User: What chemical problem does a binder face on this cyclophilin-like domain-containing protein?

Target: MTTREIKNGTKINMHFGSTVIPGILNDSEPARELISRLPFTIHASRYEFDVCGVMEKPLSFTDEDLIPGWKNGDIDFTTRGDYFTILFDNEENCYGEFVNLGVIDCEPSTMDSLNGSFDILIELA

Starting 67-residue minibinder: SKEEERRRRRRVMRRLRAQLEERKKRADPEEAQKADHLIFTLDMALAGDNDEESDKLIRKVREFLRQ

Backbone model:
Amino acid sequence: MTTREIKNGTKINMHFGSTVIPGILNDSEPARELISRLPFTIHASRYEFDVCGVMEKPLSFTDEDLIPGWKNGDIDFTTRGDYFTILFDNEENCYGEFVNLGVIDCEPSTMDSLNGSFDILIELA
Amino acid sequence: SKEEERRRRRRVMRRLRAQLEERKKRADPEEAQKADHLIFTLDMALAGDNDEESDKLIRKVREFLRQ
């Protein structure tokens, strides 16, 4: 299973209670804006193929930051509803447009054990 | 025709989206968040063209609204 590749990214850790999910953020302007806010906590819930929560302060982006669909493992910001989301499944049927901020640095199947809701602490690794 | 079916599904999804918005106004915080995510997934499906995923989503939203 191949996640999106990022060179020279910024390593982060996302704490789902005692479970730590590592990630790598890219160098896009929206990702740099997110990095400037670390550390922070976001309340998020697990759904069928993503974990998402509303960001208190949305990220800035331009049309050039939008990509169609997702790859499993993507860490994205959604322009509708201001969601921070990790999309870990169903890439073969992907749809929509997203601001890609990075990718989780583990197998997307690691997310299968995360259920319910979390106050996710996100910080530099 | 497949085009007619696609137009019908999109009308259904827009109607379900409106019903979710109404449910959200009266829901407790946890149910409101679930409704909000379904609205988000409907908006993603409306931006795309995946018939099979749209049918699955319609069923899921209908099940949520029946509760």
């Amino acid at each position: 299973m191949t996640t999106r590749e990022i060179k020279n990214g910024t390593k982060i850790n996302m704490h789902f209670g005692s479970t730590v999910i590592p990630g790598i953020l890219n160098d896009s302007e929206p990702a740099r804006e997110l990095i400037s806010r670390l550390p922070f906590t976001i309340h998020a819930s697990r759904y069928e193929f993503d974990v998402c929560g509303v960001m208190e302060k949305p990220l800035s982006f331009t049309d050039e930051d939008l990509i169609p669909g997702w790859k499993n493992g993507d860490i994205d910001f959604t322009t509708r509803g201001d969601y921070f989301t990790i999309l870990f499944d169903n890439e073969e049927n992907c749809y929509g447009e997203f601001v890609n901020l990075g990718v989780i640095d583990c197998e997307p199947s690691t997310m299968d054990s995360l259920n319910g809701s979390f106050d996710i602490l996100i910080e530099l690794a | 025709s497949k085009e007619e079916e696609r137009r019908r599904r999109r009308r259904v999804m827009r109607r379900l989206r409106a019903q979710l918005e109404e449910r959200k106004k009266r829901a407790d915080p946890e149910e409101a968040q679930k409704a909000d995510h379904l609205i988000f997934t409907l908006d993603m499906a409306l931006a795309g063209d995946n018939d099979e995923e749209s049918d699955k989503l319609i069923r899921k939203v209908r099940e949520f609204l029946r509760q």

Model: The site's strands and loops mix aromatic rings with charged and polar groups, so a binder must cover greasy surface without stranding polar atoms away from water. All structures and binding outcomes here are computed, not measured. The starting design has no reliably modelled placement on the target.

User: What does Q19E do in the binder's first helix?

Model: Predicted binding is about the same, so the parent stays. Neither amide nor acid gives a dependable docking to interpret.

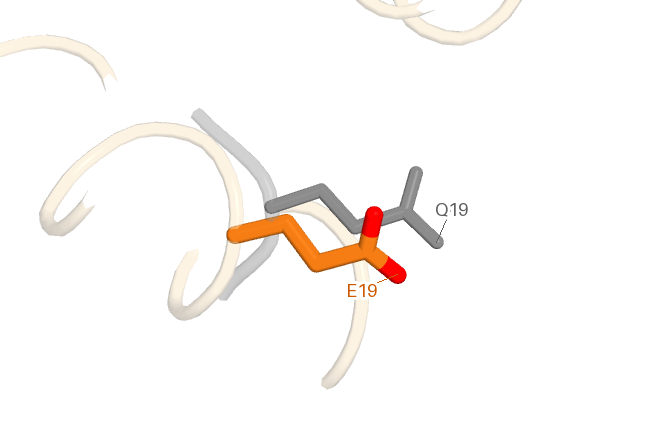
Q19E, with the old side chain gray and the new orange; target residues, blue in these close-ups, are too distant to be drawn here. The close-ups each come from a single predicted structure, whose polar contacts are dashed; the description keeps to bonds found in a majority of the models.

User: And N50K, in a binder loop?

Model: Expected affinity hardly moves. The placement remains uncertain with the added positive charge, and N50 stays.

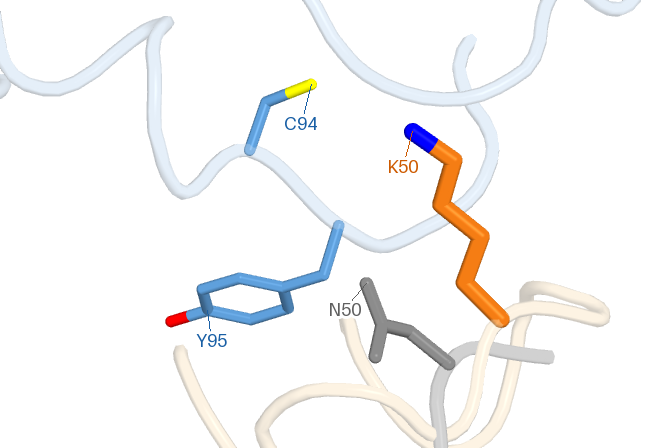
N50K near target C94 and Y95, with the old binder laid onto the new pose.

User: How about H37L in helix 2?

Model: This mutant is less likely to bind, by the model. Leucine removes a polar ring, but neither version docks reliably enough to show why that matters.

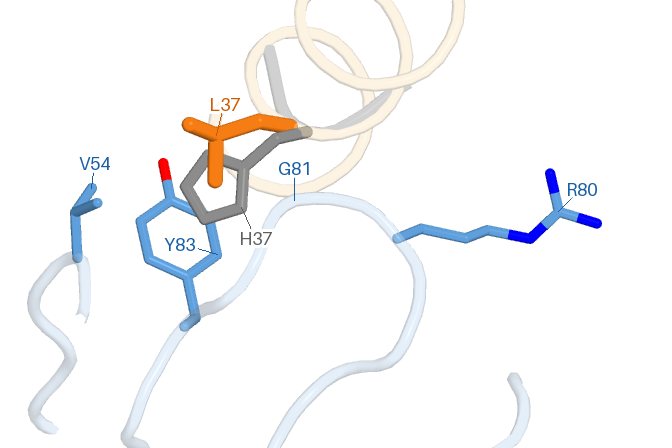
H37L near target V54, R80, G81 and Y83, with the old binder laid onto the new pose.

User: What about D36N, next door?

Model: It is expected to enhance affinity and becomes the parent. The binder now has a credible placement, though N36 makes no consistent target contact. Removing a negative charge may help indirectly.

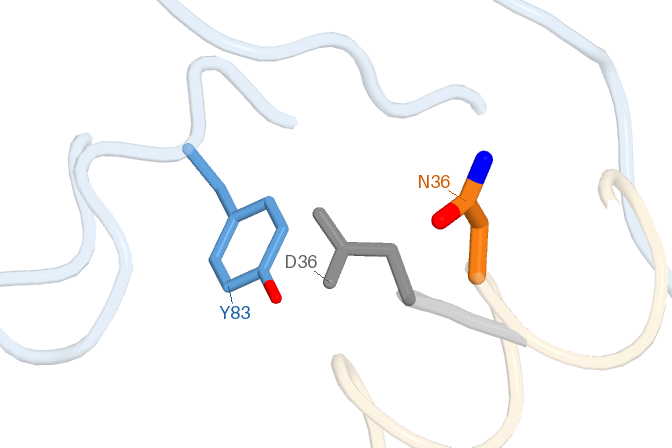
D36N with target Y83.

User: Next is A47Y, near the end of helix 2.

Model: The mutation is predicted to weaken binding. Alanine only grazes target R80 and E97, and with tyrosine the docking becomes uncertain, perhaps because the ring lacks room.

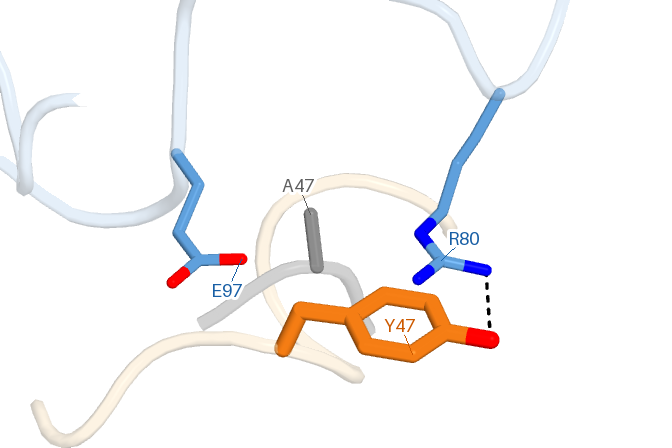
A47Y with target R80 and E97.

User: What happens with M44F?

Model: Expected affinity falls sharply. The binder's M44 nestles against target F49, Y95 and F98, while the mutant has no reliable placement. A flexible chain probably fits among these rings better than another rigid ring.

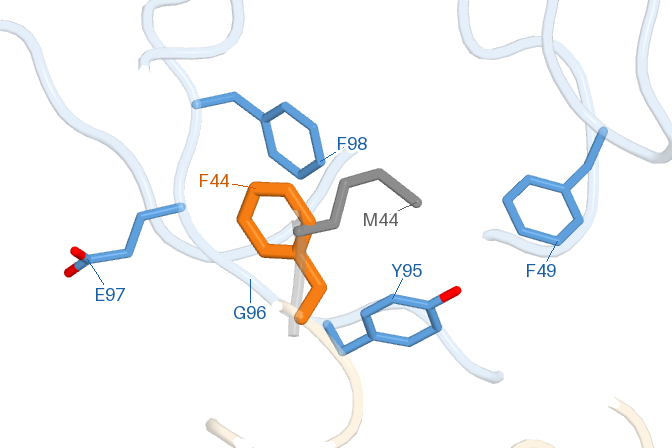
M44F with target F49, Y95 and F98.

User: And F40Y, also on helix 2?

Model: The model makes it less likely to bind. F40 rests against target C52, Y83 and T85, and tyrosine leaves the docking in doubt. In this parent's arrangement, the hydroxyl may be hard to accommodate.

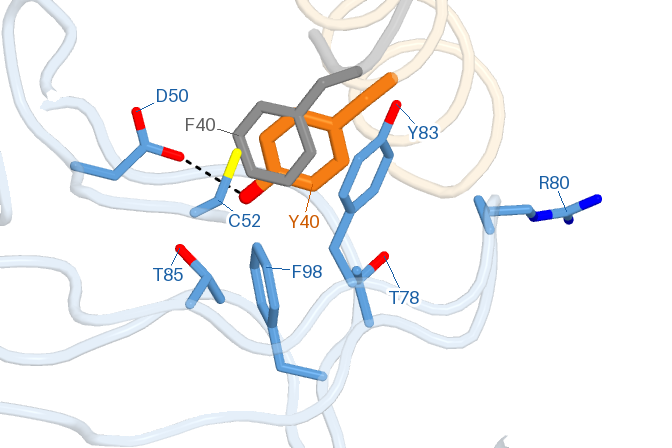
F40Y with target C52, T78, R80, Y83 and T85.

User: What about F40W+A47G?

Model: Together they are expected to reduce affinity. The parent's contacts at both positions give way to an uncertain placement. Tryptophan adds bulk and glycine can loosen a helix, but their effects cannot be separated.

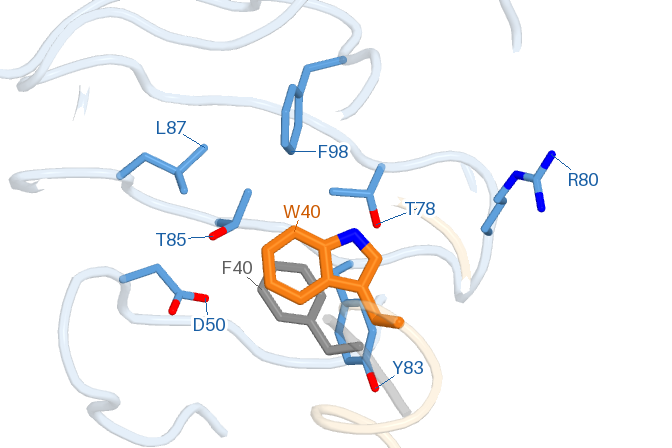
F40W with target T78, R80, Y83 and T85.

User: How does G48A fare in the loop?

Model: Weaker binding is predicted, with no dependable docking. G48 has no lasting target contact to explain this, though the turn may need glycine's backbone freedom.

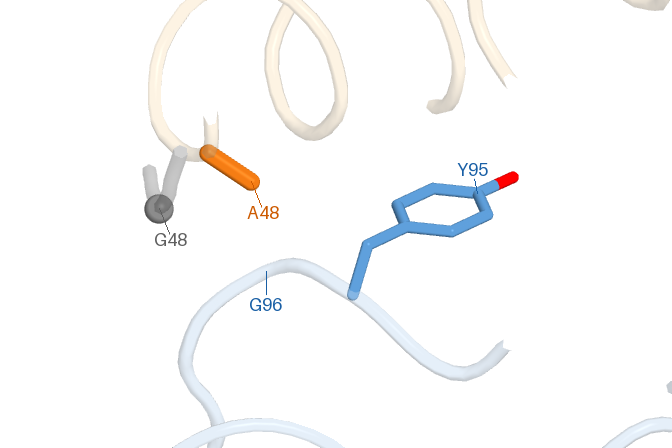
G48A with target Y95 and G96.

User: What does H37L do in the current parent?

Model: It is predicted to weaken binding greatly. Here the binder's H37 lies against target Y47 and D50 and hydrogen-bonds to D50, whereas the mutant cannot be placed reliably. Leucine offers that acid no partner, which plausibly contributes to both H37L results.

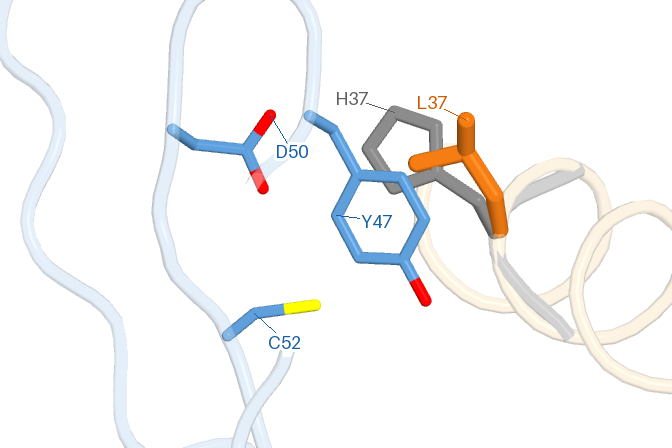
H37L with target Y47, D50 and C52, the mutant laid onto the earlier pose.

User: And A45Y, on helix 2?

Model: This mutant is less likely to bind, by the model. A45 touches target Y95, and tyrosine makes the placement uncertain, suggesting a broad ring fits poorly there.

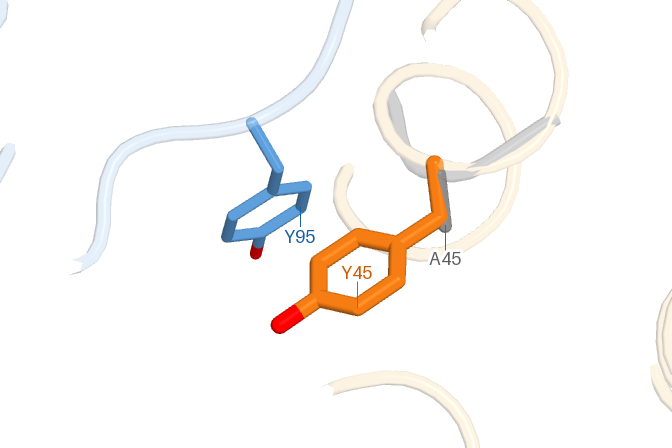
A45Y with target Y95, the mutant laid onto the earlier pose.

User: What about D43S on the same helix?

Model: It is expected to reduce affinity. The binder's D43 contacts target R80 and Y83, forming a salt bridge to the first and a hydrogen bond to the second. Short, neutral serine probably cannot replace these, and the docking becomes doubtful.

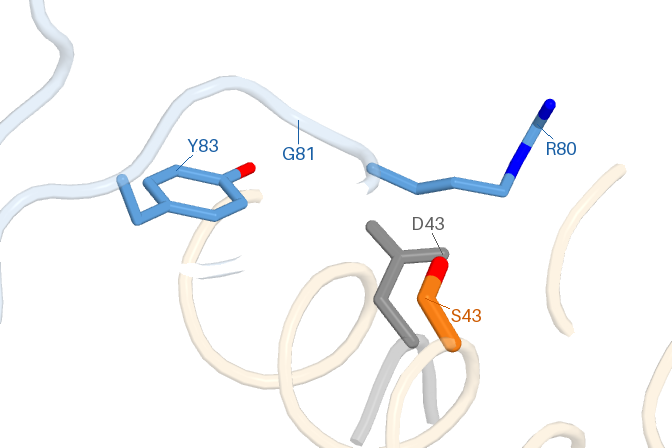
D43S with target R80, G81 and Y83.

User: How does R10K+A45L do?

Model: The pair is predicted to strengthen binding and becomes the parent. Position 10, in helix 1, has no consistent target contact either way. L45 meets target Y95 as alanine did, perhaps covering it better without a rigid ring, but neither mutation is isolated.

The binder also shifts: its H37 gains target C52, its T41 reaches Y95, and its F40 trades T85 for T78. Its D43 loses contact with Y83, including the hydrogen bond.

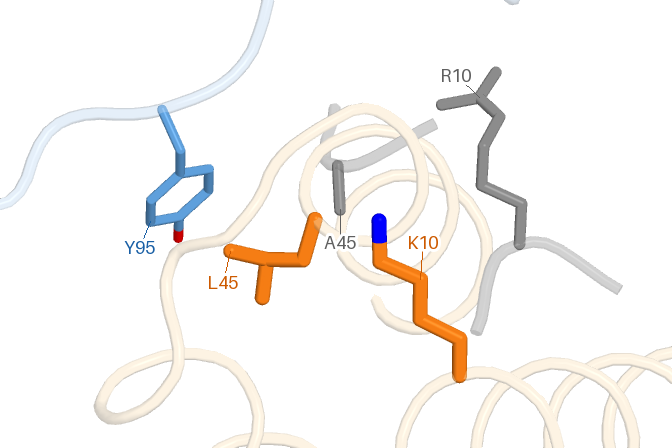
R10K+A45L with target Y95.

User: And F64L, in helix 3?

Model: Expected affinity rises, and the mutation is carried forward. Neither residue steadily touches the target, so contacts do not explain it; the binder's own helices may fit together differently.

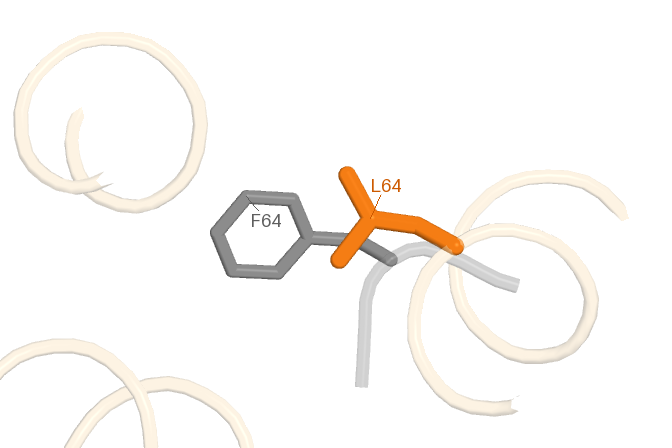
F64L, with no target residue close enough to draw.

User: What does E53M do in that helix?

Model: It is far less likely to bind, by the model. The binder's E53 hydrogen-bonds to target N90 and lies against N93 and Y95. Methionine has similar reach but no carboxylate, which may be why the mutant lacks a dependable placement.

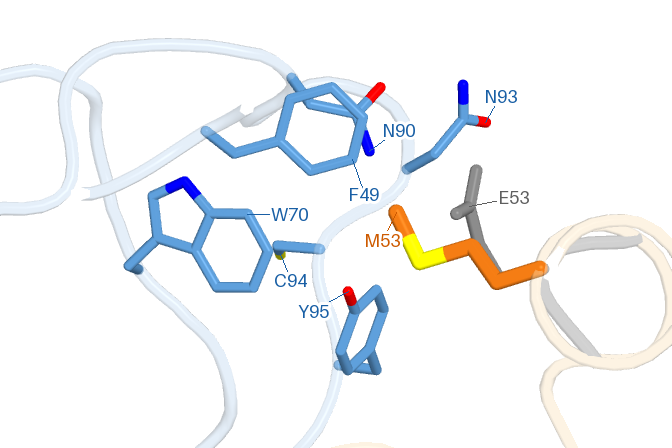
E53M with target N90, N93 and Y95, the mutant laid onto the earlier pose.

User: How about V12E+Q33D?

Model: Predicted binding is essentially unchanged, so the parent stays. Position 12 makes no regular target contact before or after. In helix 2, Q33 hydrogen-bonds to target Y47, and D33 retains a link through a backbone hydrogen bond. The binder's D43 also stops nestling against target R80.

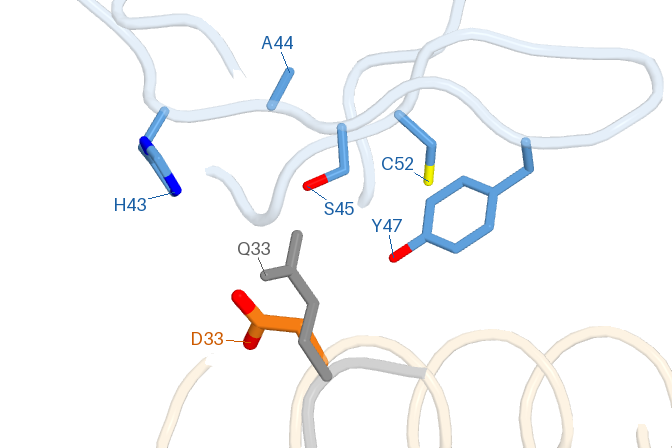
Q33D with target H43, S45 and Y47.

User: What does F40Y do in this parent?

Model: Here it is expected to enhance affinity, and it is kept. Both rings sit against target T78, R80 and Y83, with no new hydrogen bond to explain the gain. Position 40 lay by C52 and T85 when this mutation scored poorly, so the intervening shift may have made room for the hydroxyl.

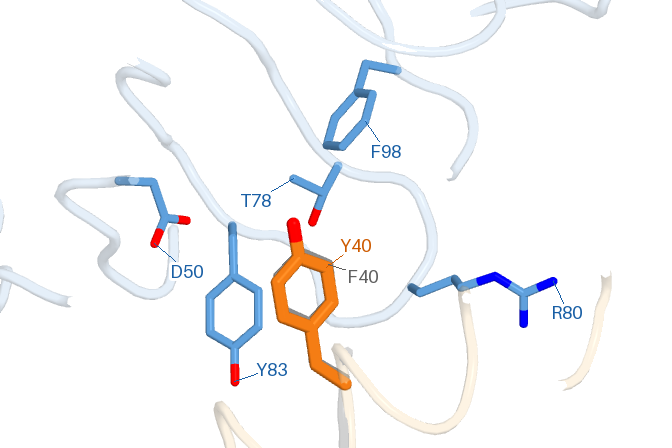
F40Y with target D50, T78, R80, Y83 and F98.

User: Which design comes out best overall?

Model: The one carrying R10K+D36N+F40Y+A45L+F64L. It is predicted to bind far more strongly than the start, with a confidently modelled interface.

Final sequence: SKEEERRRRKRVMRRLRAQLEERKKRADPEEAQKANHLIYTLDMLLAGDNDEESDKLIRKVRELLRQ

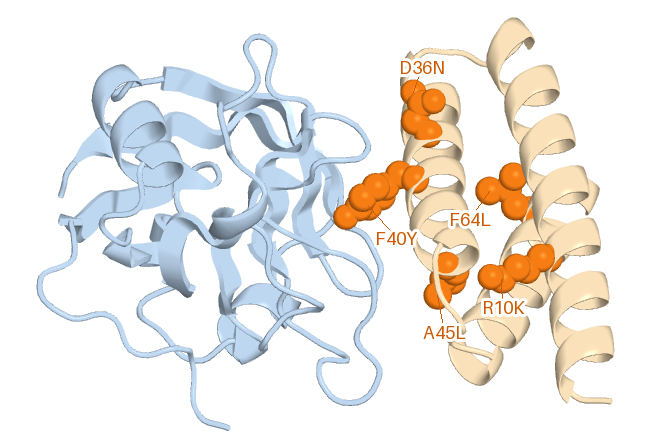
The final complex, target pale blue and binder pale orange, with side chains that differ from the start as orange spheres.

User: So what does this target want from a binder?

Model: The predictions favor a largely hydrophobic face on helix 2. Flexible M44 meets target R80, Y95, G96 and F98, while T41 and aliphatic L45 cover Y95. Position 40 suits an aromatic ring against target T78, R80 and Y83, with tyrosine preferred only in the later parent.

Polar partners surround that face. The binder's H37 hydrogen-bonds to target D50, and its E53 to N90; hydrophobic replacements at either are predicted to be very costly. Binder Q33 links to target S45 and Y47, N50 to the backbone of N93, and K60 forms a salt bridge with E48, though these have less support from the mutants.

The predictions also favor keeping the binder's D43 and G48, neutral asparagine at 36 and leucine at 64. They disfavor aromatic rings at binder positions 44, 45 and 47, and they suggest revisiting a mutation once the binder's placement changes.